User: What chemical problem does this site on a JAB domain-containing protein from Pseudomonadota pose?

The target is: MSEVTISDLASRYEHDLAAPERCGFVLPDGSVVEVQNICHEPADGFDIAAEDLLKYEDNAIASWHTHTGTDCNLTRDDLASFLNYPHLHHYIVGSDGVACYAVEQGRVVRAATYSSSRHAEEHPLRAD

The starting minibinder is: GGREYIVAFGPYSDPDLVIKEVYVRPADDPNAEPVLIAEYISPVDDPNWEDNVREVIEAYEAQQ

The two are predicted to dock like this:
């Protein structure tokens, strides 16, 4: 599931990371839903309207968002945001690919590799 | 190969910093408890973080 989702997000968004940041959800059937970014400074962050959160958050398996012109690494704002939604996986689409983050025991986690491509980064902790 | 490495980012009392932890577990056993092999404090956007993690992993692999 994560590898298919990473490939889908990459194919949809990786080639066009201009402002504004784009964002949305992944549903249990694997479908990617985009919602409007209502952030006041949308080139440097994202916010999702309460109406869209009510529609998708409880049913979604993940969130996703893009970074404008930069890598898929975690920012300080992303860390705070992801910790508030520990039931979701979180994908970041950046200039260097797509990373999948999970929330475990008050920490944001992702896979690390020592010898392979960024695709190995898609494997967050699966244990509880 | 046979080991999976995980990086964890946790909040720190200084909001500009995070605790970074590197864990390892067998790649083919998702139920195995991950083992902490290094931890350090640095900015969340430290441009060297991937290199630092790679160095930790390489040192650990050399001991195995």
């Amino acid at each position: 599931m994560s590898e298919v989702t990473i490939s889908d997000l990459a194919s949809r968004y990786e080639h066009d990371l201009a402002a504004p940041e784009r964002c949305g959800f992944v549903l249990p059937d694997g479908s990617v839903v985009e919602v409007q970014n209502i952030c006041h400074e949308p080139a440097d962050g994202f916010d999702i309207a309460a109406e869209d959160l009510l529609k998708y958050e409880d049913n979604a398996i993940a969130s996703w968002h893009t970074h404008t012109g930069t890598d898929c690494n975690l920012t300080r704002d992303d860390l705070a945001s992801f910790l508030n939604y520990p039931h979701l996986h979180h994908y970041i689409v950046g200039s260097d690919g797509v990373a999948c983050y999970a929330v475990e025991q008050g920490r944001v986690v992702r896979a690390a590799t020592y010898s392979s491509s960024r695709h190995a980064e898609e494997h967050p902790l699966r244990a509880d | 190969g046979g080991r999976e490495y995980i990086v964890a980012f946790g909040p720190y009392s200084d909001p500009d910093l995070v605790i970074k932890e590197v864990y390892v577990r067998p790649a083919d056993d998702p139920n195995a408890e991950p083992v902490l092999i290094a931890e350090y404090i640095s900015p969340v956007d430290d441009p060297n973080w991937e290199d630092n993690v790679r160095e930790v992993i390489e040192a650990y692999e050399a001991q195995q």

Model: A binder must satisfy an exposed strand's backbone hydrogen bonds while covering leucines that lie among arginines. This one pairs its first strand with target V108 to A112. All structures and rankings here come from computation, not measured affinities. Mutations are always in the binder, and residues numbered above 64 are the target's.

User: The first trial makes A8S and V44P. A8 rests against R107, and loop residue V44 against L74, T75 and R76. What happens?

Model: It ranks far lower, and the pose shifts. S8 still meets R107, but P44 keeps only T75. Uncovering L74 may hurt, though serine could share the blame.

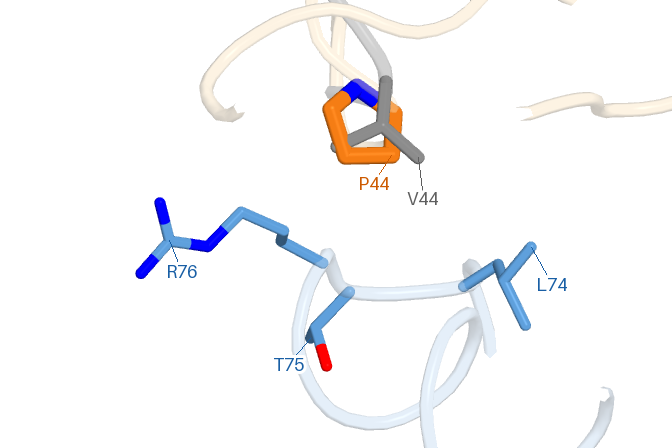
V44P beside L74, T75 and R76, with the old side chain gray, the new one orange and target residues blue. Throughout, dashed lines are the polar contacts of just the one model drawn; some don't hold up in repeat predictions, and the text doesn't count them.

User: What about A8R, beside R107, with R54A, at a helix position lacking steady contact?

Model: The pair ranks far lower, with no reliable pose. Repulsion between R8 and R107 is one possible cause.

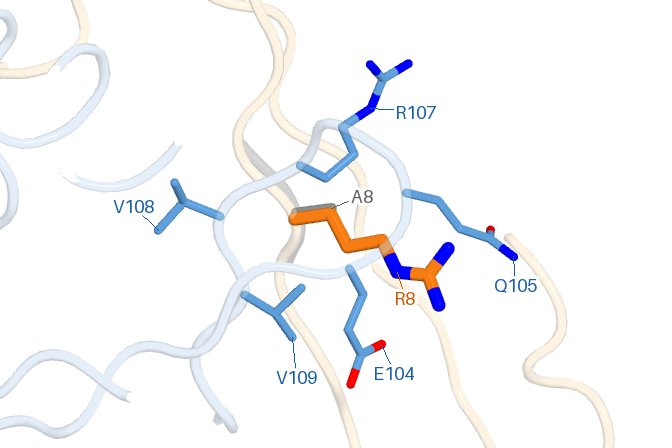
A8R near R107, V108 and V109.

User: And A8G with F9Y? A8 meets R107, while F9 touches L74 and makes a backbone hydrogen bond to V108.

Model: This ranks higher and becomes the working design. Y9 keeps those contacts and adds packing against V108 and R110, G8 grazes V108 and V109, and I6 now meets V109. Tyrosine may suit this partly polar pocket, or glycine may let the strand settle closer.

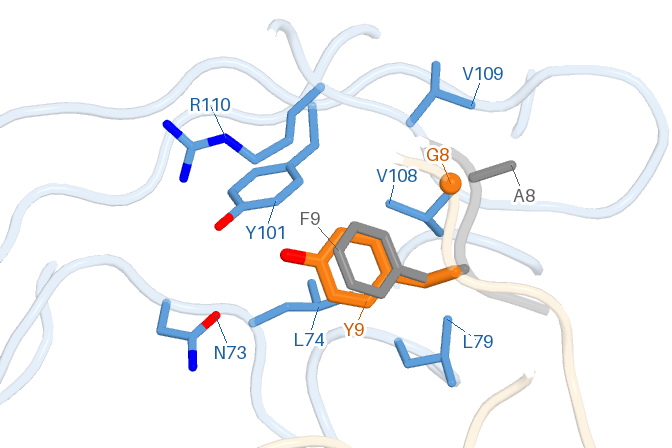
F9Y and A8G near L74, V108 and R110.

User: Next come R3K and P15D. R3 has no regular partner, and loop residue P15 leans on R76.

Model: They rank lower. K3 stays unengaged and D15 still leans on R76, without a salt bridge. The contacts don't explain the drop.

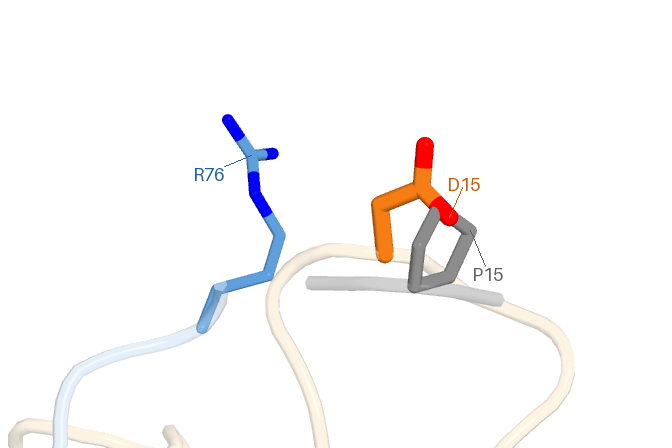
P15D beside R76.

User: How do Y5S and P15A fare? Y5 bonds to A112 backbone to backbone and lies against Y114; P15 touches R76.

Model: Far lower, in a shifted pose. S5 only brushes R110 and A111, and A15 hardly reaches R76. V7 loses A112, W49 loses N73 and E61 loses Y114. Tyrosine may help hold the strand in place.

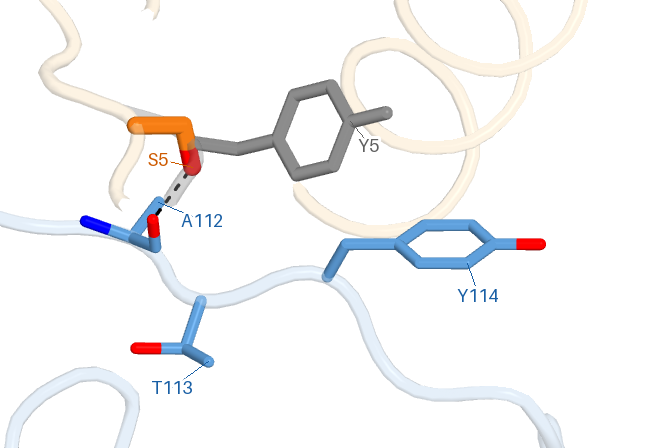
Y5S near A112, T113 and Y114.

User: Suppose that same Y5 changes through Y5D, alongside P11T, where proline skims L83 and G106?

Model: The design ranks far lower and binds in a different predicted pose. D5 has no lasting contact, and T11 grazes P124. Aspartate is a poor strand former, which may weaken the pairing.

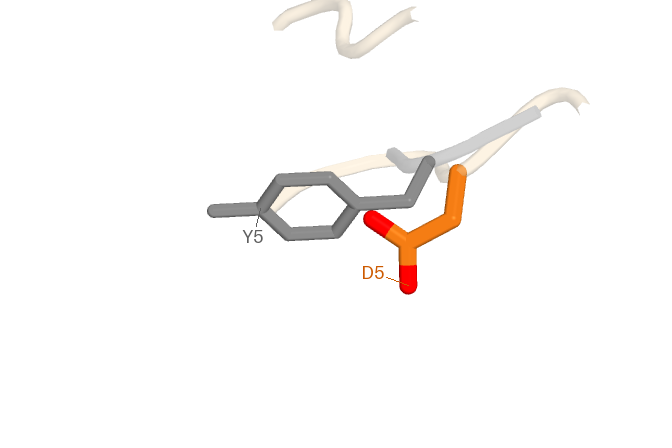
Y5D, with the old binder laid onto the new pose.

User: What of R3F and R54L? R3 has no steady partner, and R54 just reaches L125.

Model: The result ranks lower, with a different pose. Neither new side chain holds a target contact, so the cause is unclear; removing two positive charges may matter.

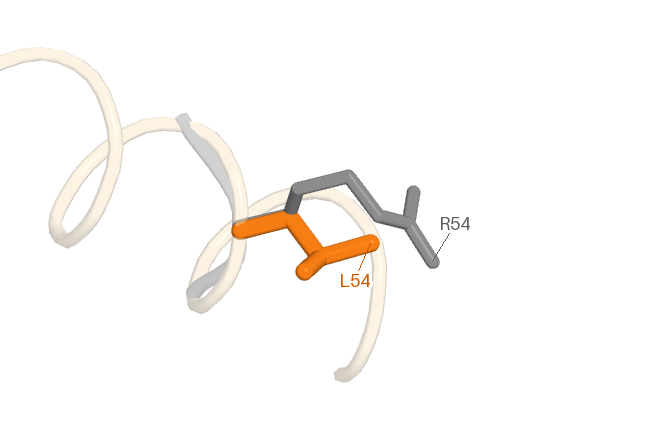
R54L, with the old binder laid onto the new pose.

User: Now take Y5K, D46E and I57N. Y5 meets A112 and Y114, loop residue D46 brushes N73, and helix residue I57 rests on Y114.

Model: Together they rank far lower, and no dependable pose emerges. Replacing two hydrophobic neighbours of Y114 with polar side chains probably contributes.

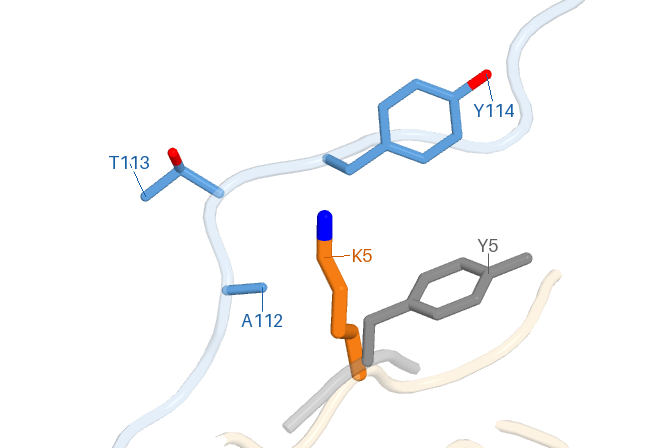
Y5K near A112, T113 and Y114, with the variant laid onto the earlier pose.

User: And V7A with D46N? V7 touches A112 and pairs with the backbone of R110, while D46 skims N73.

Model: The ranking falls far lower, leaving the pose uncertain. Alanine can make the same backbone bond, so valine's bulk and preference for strands may be what is missing, though D46N isn't ruled out.

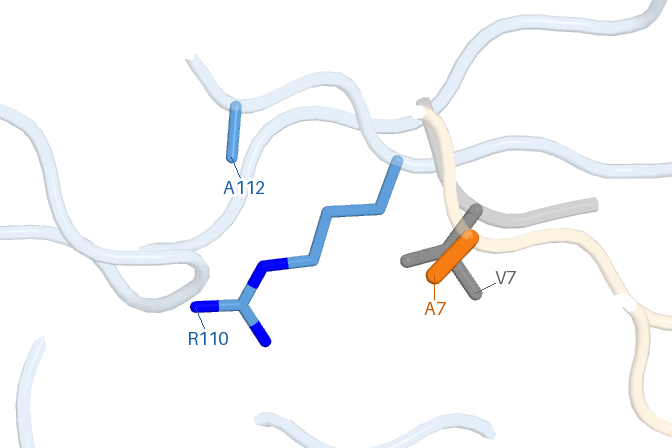
V7A beside R110 and A112.

User: How about P11F and E58F? P11 grazes L83 and G106; helix residue E58 touches Y114 and hydrogen bonds to H123.

Model: This variant ranks far lower. F11 reaches R76 and L79, and F58 meets Y114 and A127, but the H123 bond disappears. The pose shifts, separating V7 from A112, Y9's packing from V108, and D16 from its salt bridge with R76. The rings may be too bulky.

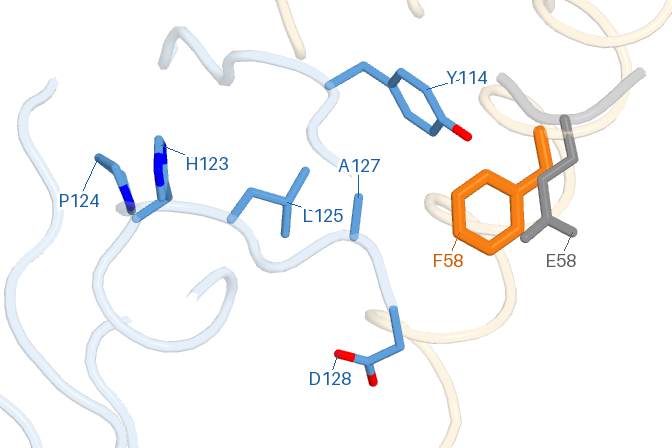
E58F near Y114, H123 and A127.

User: Next are G10A, P15M and D16S. G10 brushes R107, P15 leans on R76, and D16 makes that salt bridge.

Model: The trio ranks higher and is carried forward. M15 spreads across L79, A80 and L83, while A10 just touches R107 and S16 just touches R76. The salt bridge goes, as does packing of Y5 and E61 on Y114 and of W49 on N73. Covering the hydrophobic helix face plausibly outweighs these losses, but no variant isolates methionine.

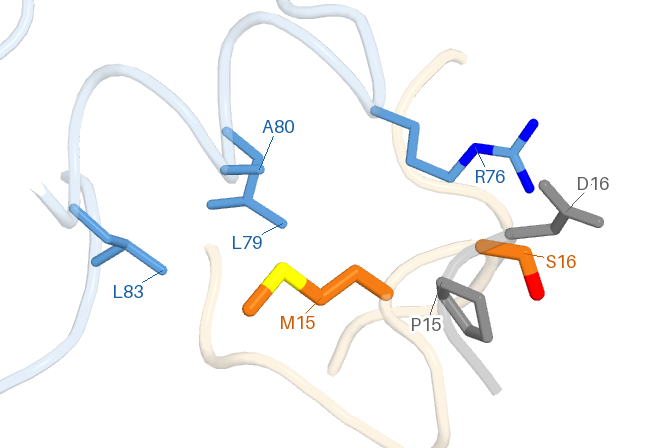
P15M and D16S near R76, L79, A80 and L83.

User: What about S16W, E21W and W49H? S16 grazes R76, second-strand E21 forms a salt bridge with R107, and helix residue W49 hydrogen bonds to N73 and lies against R110.

Model: They rank far lower, and the binder sits differently. W16 meets R76, W21 moves to H123, and H49 hardly reaches D128. Losing the R107 and R110 contacts together may unseat it.

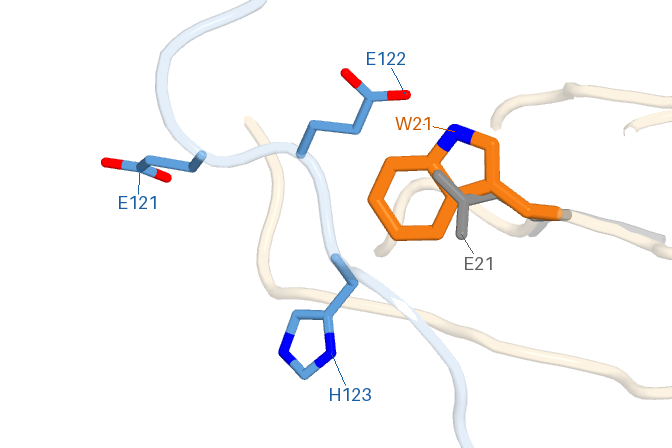
E21W near E121, E122 and H123, with the old binder laid onto the new pose.

User: And E21K, I57M and E61H? E21 pairs with R107, I57 rests on Y114, and E61 only brushes Y114.

Model: Far lower is where this ranks. M57 covers A112 to Y114, H61 and Y5 meet Y114, and Y23 hydrogen bonds to R107. However, K21 puts a positive charge beside R107, a likely penalty. V7 also loses A112, M15 loses L83, and W49 loses its N73 bond.

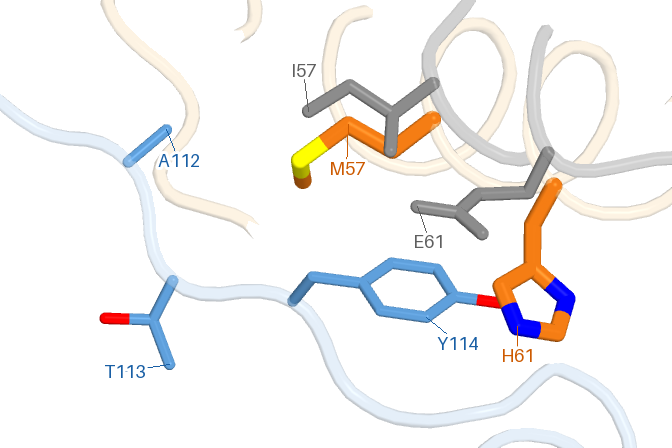
I57M and E61H beside A112, T113 and Y114.

User: Consider Y9F with V44E. Y9 now touches L74, Y101, V108 and R110, and V44 covers L74, T75, R76 and L79.

Model: These rank far lower. F9 keeps its backbone bond but stops packing against Y101 and V108. E44 retains only R76, hydrogen bonding to its backbone. P11 and V18 pick up L79, M15 trades L83 for R76, and W49 loses its N73 bond. A carboxylate probably covers the leucines poorly.

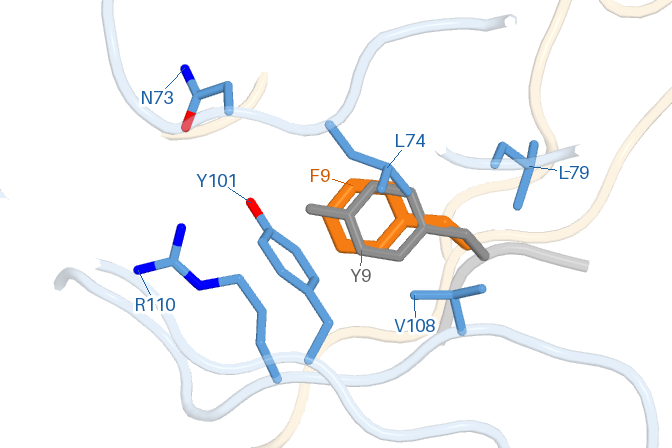
Y9F near L74, Y101, V108 and R110.

User: What do Y23F and I57R do? Y23, in the second strand, skims R107, and I57 rests on Y114.

Model: They rank lower. F23 still skims R107, while R57 leaves Y114 and merely grazes A112 and T113. Lost hydrophobic packing against that ring is a plausible reason.

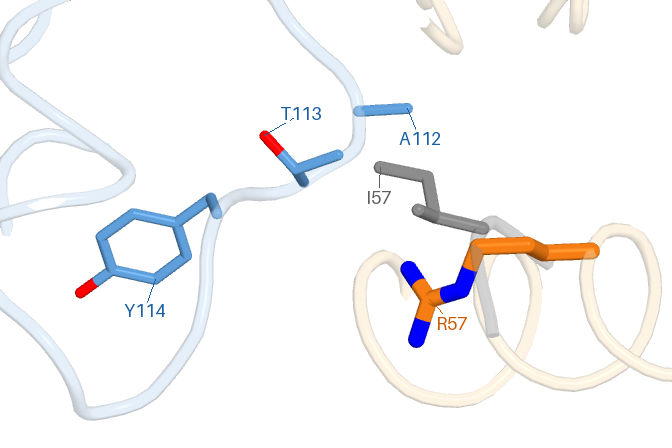
I57R near A112, T113 and Y114.

User: And Y9L with V44P, where Y9 spans L74, Y101, V108 and R110, and V44 covers L74 to R76 plus L79?

Model: This combination ranks far lower. L9 keeps just L74 and the V108 backbone bond, and P44 only R76. W49 gains packing against N73, but I6 loses V109. Both replacements appear to leave the area around L74 underfilled.

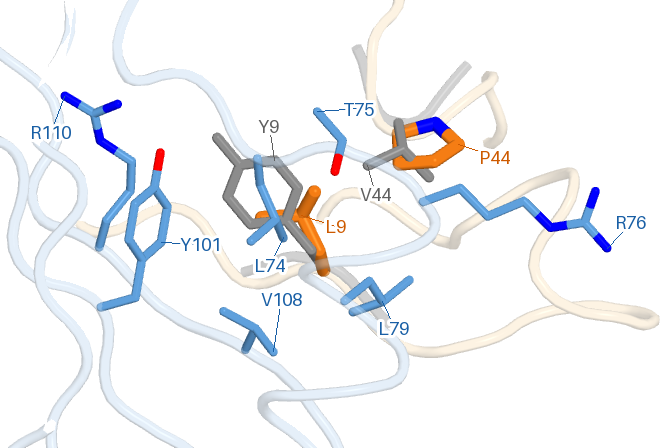
Y9L and V44P near L74, R76, L79 and Y101.

User: Which design comes out best overall?

Model: The one carrying A8G, F9Y, G10A, P15M and D16S ranks far higher than the start, with a confidently predicted interface.

Its sequence is: GGREYIVGYAPYSDMSLVIKEVYVRPADDPNAEPVLIAEYISPVDDPNWEDNVREVIEAYEAQQ

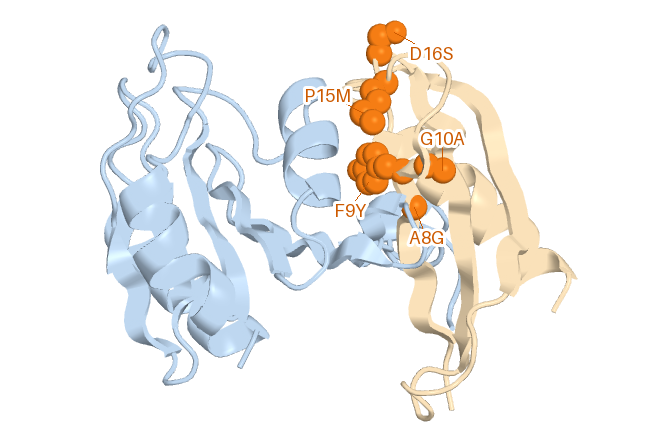
The final complex, with the target pale blue, the binder pale orange and the changed side chains as orange spheres.

User: So what does this target want from a binder?

Model: The predictions favor a strand whose Y5, V7 and Y9 pair with the backbone of target A112, R110 and V108. They favor tyrosine at binder position 9, reaching L74 and Y101, and hydrophobic side chains elsewhere: V44 over L74 and L79, M15 along L79 to L83, and I57 against Y114. Around these, acidic E21 complements R107, and W49 bridges N73 and R110.

They disfavor positive charge beside R107, polar replacements at 5 or 57, shrinking 7 or 9, and proline or glutamate at 44. Because every trial combines mutations, these individual preferences remain inferences.